Student: The target is a DUF4177 domain-containing protein from Verrucomicrobiota.

Target sequence: MNRYKTKVIETNKLKLKGEDISATIASLLESELNEMAEKGWKIFSITPSLLTEGAVRKLILCFEKDD

Starting minibinder: SEISLEELAEILLNELAPAGFERTSEFLRKLREVEDDPEKVIEIAKKEMPVVGEALERVVKSRKSPKERARVIRIFLSQVEGIKEELEKAEKSQ

Folding the sequences together gives this model.
Amino acid sequence: MNRYKTKVIETNKLKLKGEDISATIASLLESELNEMAEKGWKIFSITPSLLTEGAVRKLILCFEKDD
Amino acid sequence: SEISLEELAEILLNELAPAGFERTSEFLRKLREVEDDPEKVIEIAKKEMPVVGEALERVVKSRKSPKERARVIRIFLSQVEGIKEELEKAEKSQ
């Protein structure tokens, strides 16, 4: 039976100005995916949540684990 | 039309974030009491959080097999739990 786990990541808490926001988001995502993969979780869904005027800033990550 | 699992997750975040940690925790507690019965999970979701429950129902009904419907319910419960944990974290960092 597969197990499922969902994490929400706040991307607007990145405090470093002057960074490319897309590259910073990609780095945060890579780190989270690798950390979860070490625990046996495989990503199957990544949903960005955007506010009007382009300001969003959460990622909803859904993982599954085969048991 | 159809609502994807990703759209459901976004709807959940938009509805549960303003509801806050305590209301989201109570919502999850009620759902977990009937988690093995997809129809009851949908019924409680529609009663407690109508926008969420209507969206869940649409995703569940778009799946043809009971196995996939049960999988959607398990994913949905994990989404509610993950949002609850994020709301708890946000309140503690205030």

Tutor: All the structures and binding changes we discuss are computed predictions, not experimental observations.

Student: The first trial makes Ser78Asn and Ile83Phe in the binder's helix 5. What happens?

Tutor: Ser78 lies against the target's Tyr4 and Lys5 and hydrogen-bonds to its Thr6, while Ile83 only grazes its Val8. The variant ranks far worse, with no reliable placement on the target. Both side chains grow, so crowding is plausible, though either could be responsible. The starting design remains our reference.

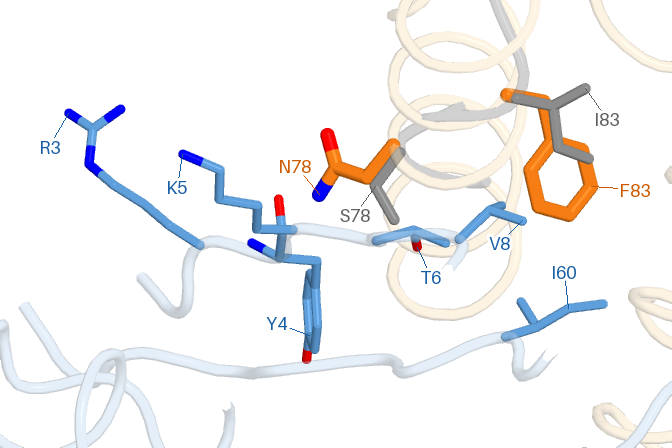
Ser78Asn and Ile83Phe are overlaid on the starting pose near target Tyr4, Lys5, Thr6 and Val8, with old side chains gray, new ones orange and target residues blue. The close-ups each come from a single predicted structure, whose polar contacts are dashed; only those that persist from model to model count as bonds in the text.

Student: What about Leu12Ile in helix 1 with Ala90Glu in helix 5?

Tutor: Neither original residue has a steady contact with the target. The predicted effect is positive, and this becomes the reference. Ile12 still has no partner, but Glu90 forms a salt bridge with target Lys58. That attraction probably outweighs the like charge of target Glu10 nearby, although the trial does not separate the mutations.

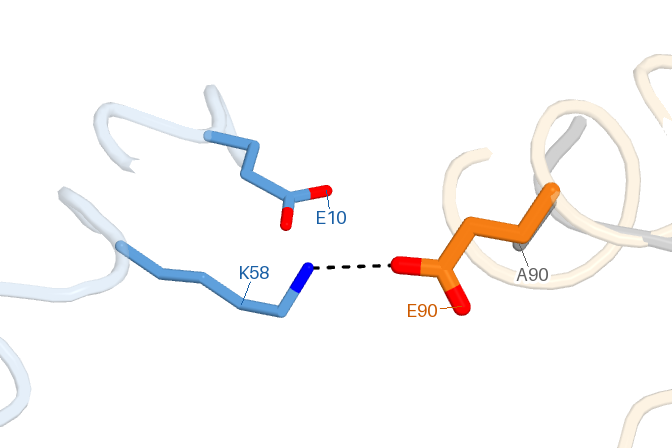
Ala90Glu is shown with target Glu10 and Lys58.

Student: How do Leu13Gln and Gln79Arg fare?

Tutor: Leu13, in helix 1, rests on target Lys58 and Ile60. Gln79 touches target Thr6 and hydrogen-bonds to it through the backbone. The pair is computed to be strongly unfavorable, and its pose is uncertain. Glutamine may be too polar for leucine's greasy contact, or arginine too long and charged for its site.

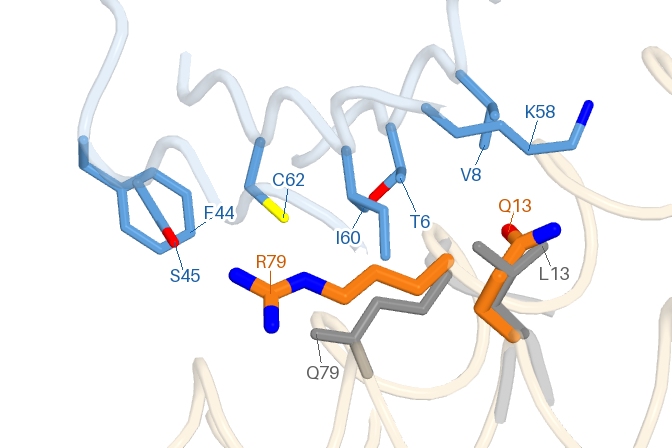
Leu13Gln and Gln79Arg are laid onto the reference pose beside target Thr6, Lys58 and Ile60.

Student: And Asn14Ala alone?

Tutor: Asn14 just brushes the target's Ser49 and Leu51. Predicted affinity is essentially unchanged, so the reference keeps asparagine. Ala14 makes no lasting contact, which suggests that those light touches contribute little here.

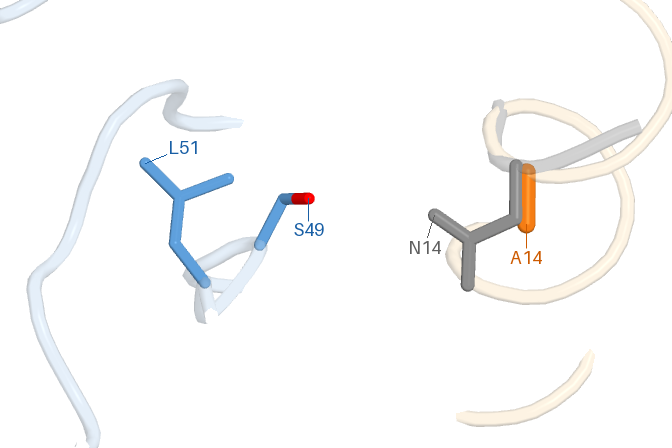
Asn14Ala appears beside target Ser49 and Leu51.

Student: What comes of Glu6Asn with Gly82Tyr?

Tutor: Glu6, in helix 1, hydrogen-bonds to target Ser45 and leans on Thr47. Gly82, in helix 5, lightly touches target Thr6 and Val8. This variant underperforms badly in silico and has no dependable pose. A tyrosine ring replacing glycine could wedge the helix away from the target's strand, though losing Glu6 may also matter.

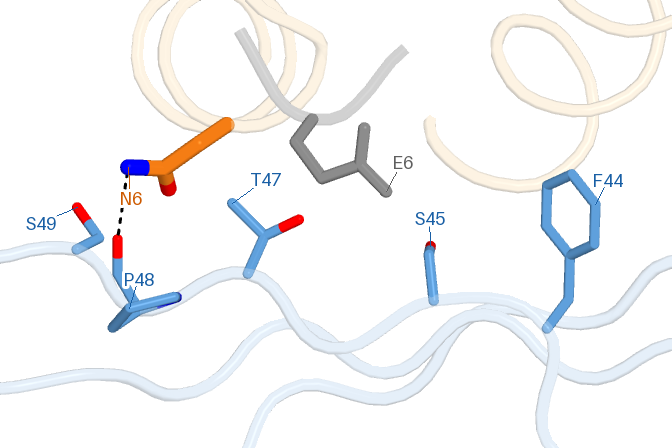
Glu6Asn is shown near target Phe44, Ser45 and Thr47.

Student: What does Ser78His do by itself?

Tutor: The serine fits against target Tyr4 and Lys5, with its hydrogen bond to Thr6. Predicted affinity is much lower with histidine. Its contacts cannot be assigned with confidence, but the likely problem is that a ring needs more room than this spot offers.

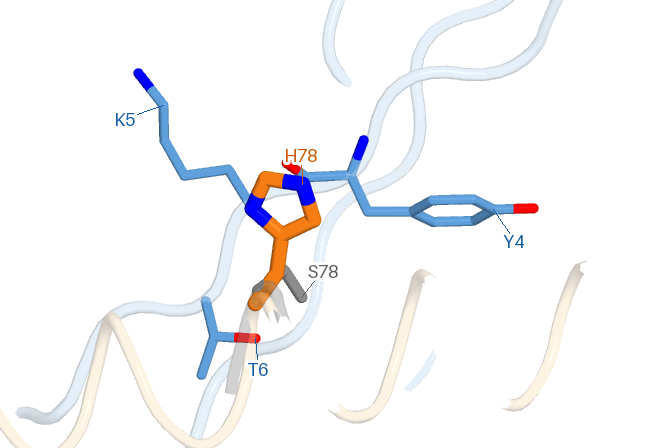
Ser78His is drawn with target Tyr4, Lys5 and Thr6.

Student: How about Asn14Asp together with Gly82Arg?

Tutor: Both original residues make only glancing contact, Asn14 with target Ser49 and Leu51, and Gly82 with target Thr6 and Val8. The predicted effect is strongly negative, and no convincing complex emerges. Since position 14 tolerates alanine, bulk at 82 is again my suspect, but the new negative charge at 14 cannot be excluded.

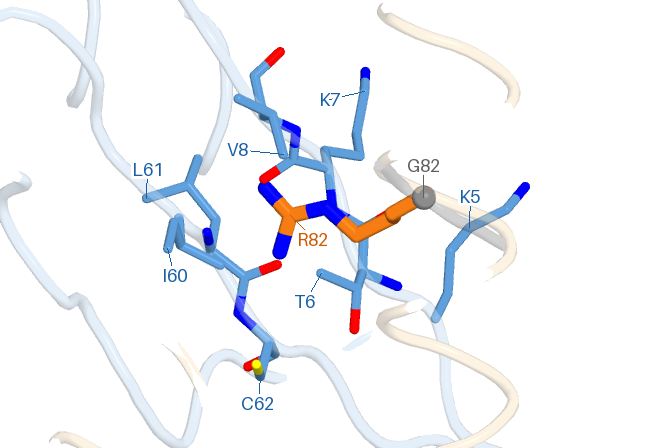
Gly82Arg is superimposed on the reference pose near target Thr6, Lys7 and Val8.

Student: The next trial combines Ser78Ala and Gln79His. How does it rank?

Tutor: Both old residues hydrogen-bond to target Thr6, and Ser78 also sits against Tyr4 and Lys5. The combination ranks better and becomes the reference. Ala78 gives up its hydrogen bond but keeps the packing. His79 hydrogen-bonds to target Thr6 and lies against both it and Cys62. Elsewhere, binder Glu10 replaces Glu6 against target Thr47, Glu6 loses its bond to target Ser45, and binder Glu86 loses a salt bridge with target Lys58. A snugger fit around 78 and 79 may outweigh those losses, though neither mutation can take the credit alone.

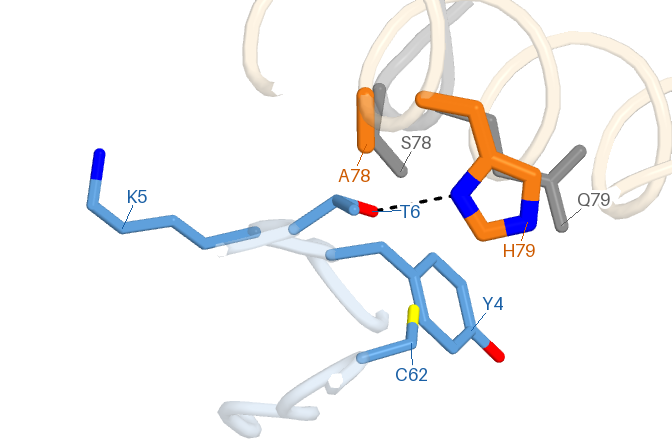
Ser78Ala and Gln79His face target Tyr4, Lys5, Thr6 and Cys62.

Student: What if the binder takes two tryptophans, Glu10Trp and Arg74Trp?

Tutor: Binder Glu10 touches target Thr47, while Arg74, in helix 5, rests on target Met1 and hydrogen-bonds to the backbone of Asn2. The change is computed to be unfavorable. Trp10 meets target Ser49 and Trp74 meets target Tyr4. Binder Glu6 also returns to target Thr47, and His79 adds a backbone hydrogen bond to target Thr6. Apparently these gains do not make up for what the flexible, charged side chains provide.

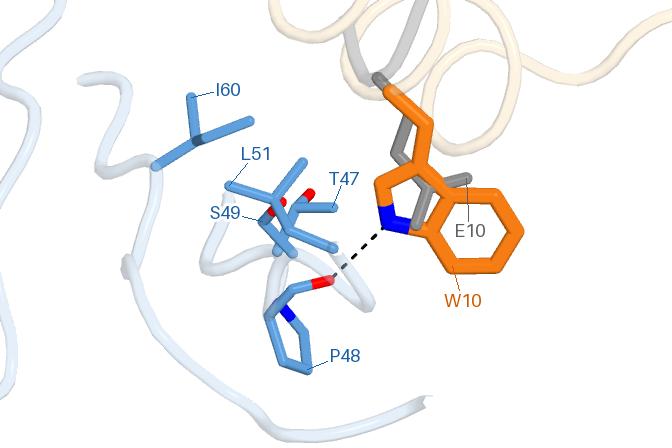
Glu10Trp on the binder is shown near target Thr47, Pro48 and Ser49.

Student: And Arg71Leu with Glu85Arg, both in helix 5?

Tutor: Arg71 lies along target Tyr4, hydrogen-bonds to it and forms a salt bridge with target Glu64. Glu85 hardly reaches target Lys5. The variant ranks far worse, and its position on the target is unresolved. Leucine can supply neither the hydrogen bond nor the charge pairing, a likely cause, although Arg85 might also be repelled by target Lys5.

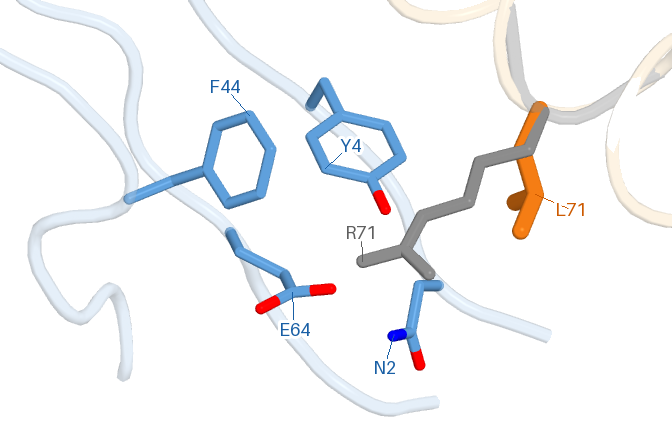
Arg71Leu is placed on the reference pose among target Tyr4, Phe44 and Glu64.

Student: What happens with Ala78Ser and Glu90Leu?

Tutor: Ala78 nestles against target Tyr4 and Lys5, and Glu90 pairs with target Lys58 close to target Glu10. Predicted affinity is lower. Ser78 regains hydrogen bonding to target Thr6 and His79 adds a backbone bond there, but Leu90 has no steady partner and binder Glu10 leaves target Thr47. The lost salt bridge may be the cost, though serine could share the blame. Extra hydrogen bonds do not guarantee a better ranking.

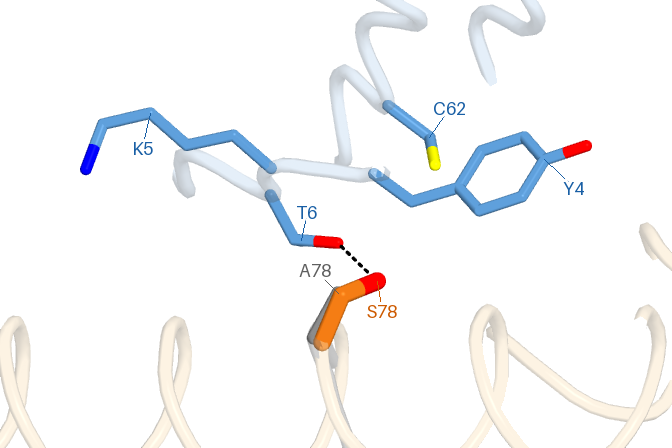
Ala78Ser appears with target Tyr4, Lys5, Thr6 and Cys62.

Student: What is the effect of Ala17Glu in helix 1?

Tutor: Ala17 makes no consistent contact with the target. The glutamate variant outperforms the reference in silico and takes its place. Glu17 forms salt bridges with target Arg57 and Lys58, so the gain probably comes from reaching a positive patch that alanine cannot engage.

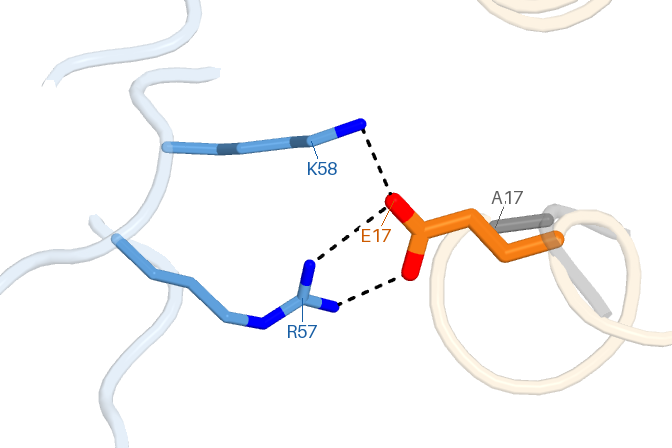
Ala17Glu is shown beside target Arg57 and Lys58.

Student: And Glu17Ser at that same position?

Tutor: It replaces the glutamate paired with target Arg57 and Lys58, and the predicted effect is negative. Ser17 merely skims Lys58. This supports the idea that the site needs reach and negative charge, beyond simple polarity. Glu17 stays.

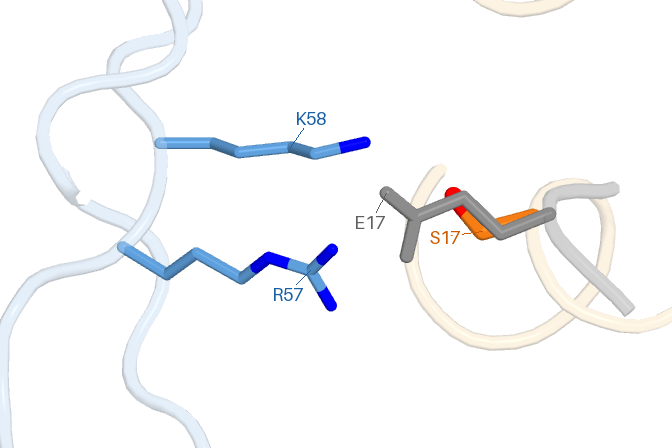
Glu17Ser is drawn with target Arg57 and Lys58.

Student: How do Glu6Gln and Val51Lys compare with the reference?

Tutor: Glu6 now only grazes target Thr47, and Val51, in helix 4, has no regular target contact. The variant ranks about the same and is not kept. Gln6 touches Thr47 just as lightly and Lys51 finds no partner, so both positions seem peripheral in this design.

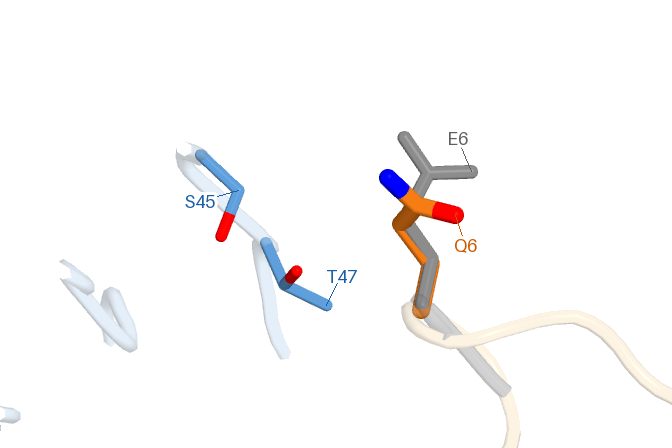
Glu6Gln appears near target Ser45 and Thr47.

Student: What about Ala78Ile?

Tutor: Alanine's methyl group sits against target Tyr4 and Lys5. Isoleucine is computed to be highly unfavorable, leaving no trustworthy pose. As with histidine, size is the likely trouble: a branched side chain probably cannot fit between helix and strand, even though it is nonpolar.

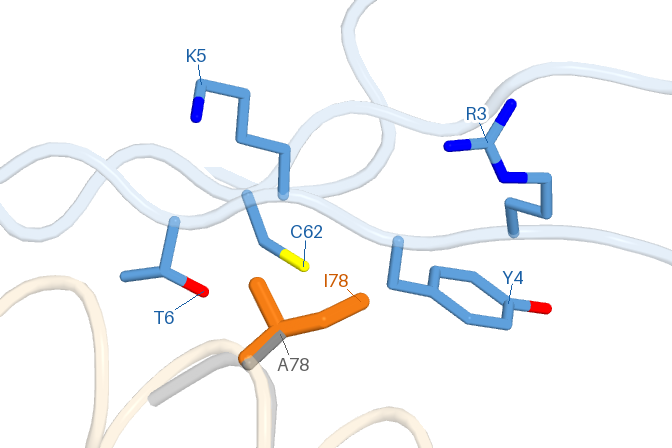
Ala78Ile is overlaid on the reference pose by target Tyr4, Lys5 and Thr6.

Student: And Ala78Gly?

Tutor: That removes the methyl group touching target Tyr4 and Lys5. Predicted affinity is far lower. Gly78 makes a backbone hydrogen bond to target Thr6, but the packing is gone, and binder Lys89 comes near the like charge of target Lys7. Glycine may leave a gap and also loosen the helix. The position seems to need a side chain, but only a small one.

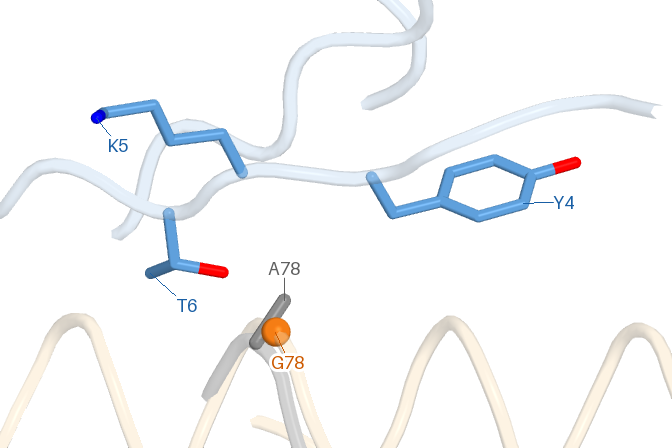
Ala78Gly is shown against target Tyr4, Lys5 and Thr6.

Student: What does Glu2Ser do alongside Glu6Gln?

Tutor: Binder Glu2 lies in a loop with no stable target contact, and Glu6 just brushes target Thr47. The predicted effect is neutral, so the reference stands. Ser2 remains unengaged, while Gln6 now hydrogen-bonds to the backbone of target Ile46. The contacts do not explain why that bond brings no gain.

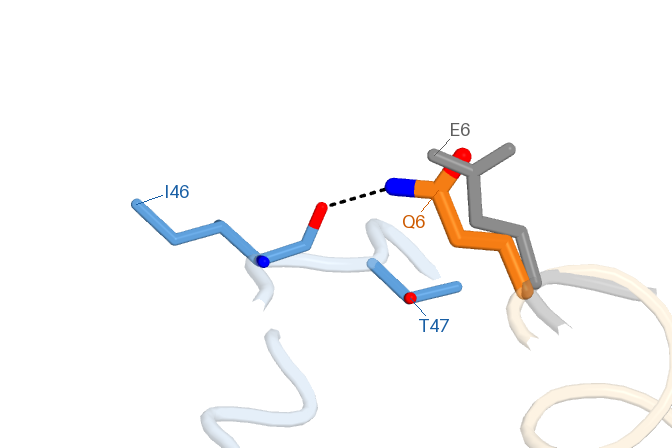
Glu6Gln is drawn beside target Ile46 and Thr47.

Student: How does Leu13Val with Glu17Met turn out?

Tutor: Leu13 rests on target Lys58 and Ile60, and Glu17 pairs with target Arg57 and Lys58. The variant underperforms in silico. Val13 keeps leucine's partners and Met17 lies against Lys58, but the salt bridges from 17 vanish, as does the one from binder Glu90 to Lys58. Lost charge pairing would agree with the Glu17Ser result, though the shorter valine may contribute.

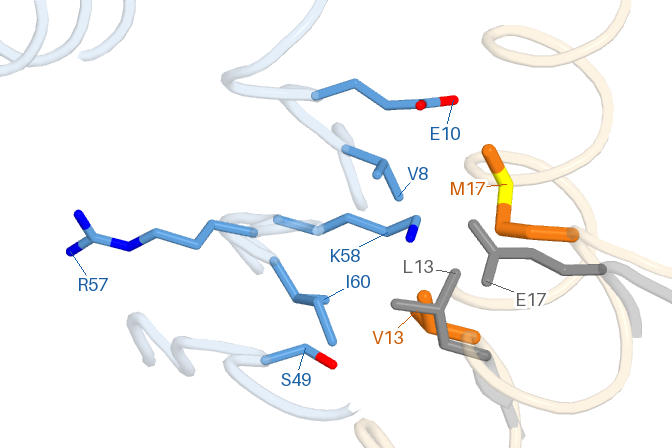
Leu13Val and Glu17Met are shown with target Arg57, Lys58 and Ile60.

Student: What about Arg71Ile with Glu85Asp?

Tutor: Arg71 lies against target Tyr4 and Phe44, hydrogen-bonds to Tyr4 and pairs with Glu64. Binder Glu85 has no steady contact. This pair ranks much worse, with no credible bound arrangement. Like leucine, isoleucine lacks arginine's charged, hydrogen-bonding tip. That points to position 71, although both trials that replace it also change 85.

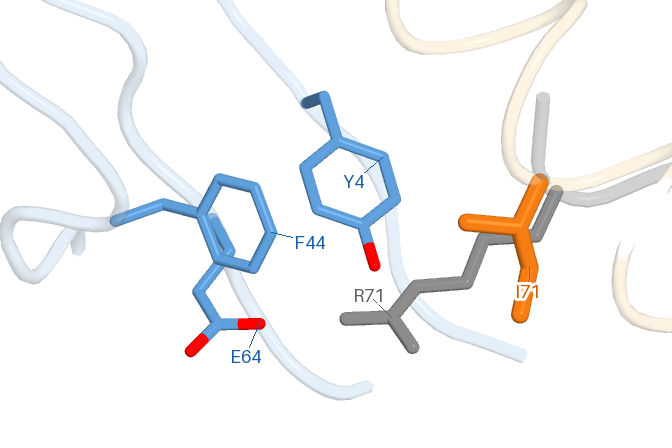
Arg71Ile appears with target Tyr4, Phe44 and Glu64.

Student: Which design is best overall?

Tutor: The one carrying Leu12Ile, Ala17Glu, Ser78Ala, Gln79His and Ala90Glu. It ranks far better than the start, and its interface is predicted with confidence.

Final design: SEISLEELAEIILNELEPAGFERTSEFLRKLREVEDDPEKVIEIAKKEMPVVGEALERVVKSRKSPKERARVIRIFLAHVEGIKEELEKEEKSQ

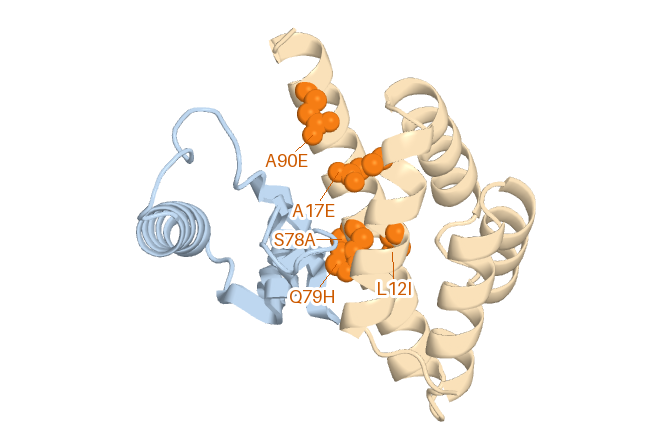
The whole final complex shows the target in pale blue and the binder in pale orange, with side chains that differ from the start as orange spheres.

Student: So what does this target want from a binder?

Tutor: The predictions favor helices 1 and 5 lying closely across the target's strands. On helix 5, they favor arginine at 71, whose long stem and charged tip suit target Tyr4, Phe44 and Glu64. Arg74 meets target Met1, Asn2 and Tyr4. Nonpolar Ile75 covers target Tyr4 and Phe44, and Glu86 touches target Val8, though neither is varied. The preferred central pair is a small alanine at 78, against target Tyr4 and Lys5, with histidine at 79 reaching target Thr6 and Cys62.

On helix 1, the favored design has nonpolar Ala9 and Leu13 over target Ile60, and Asn14 hydrogen-bonded to target Arg57. The predictions also reward glutamates near the target's Arg57 and Lys58, clearly at binder position 17 and probably at 90. Positions 2, 6 and 51 appear more forgiving, judging by Glu2Ser, Glu6Gln and Val51Lys.

They argue against either bulk or glycine at 78, and against removing the charge at 17. With less certainty, because those mutations come in pairs, they also disfavor large residues at 82 and purely hydrophobic replacements for Arg71.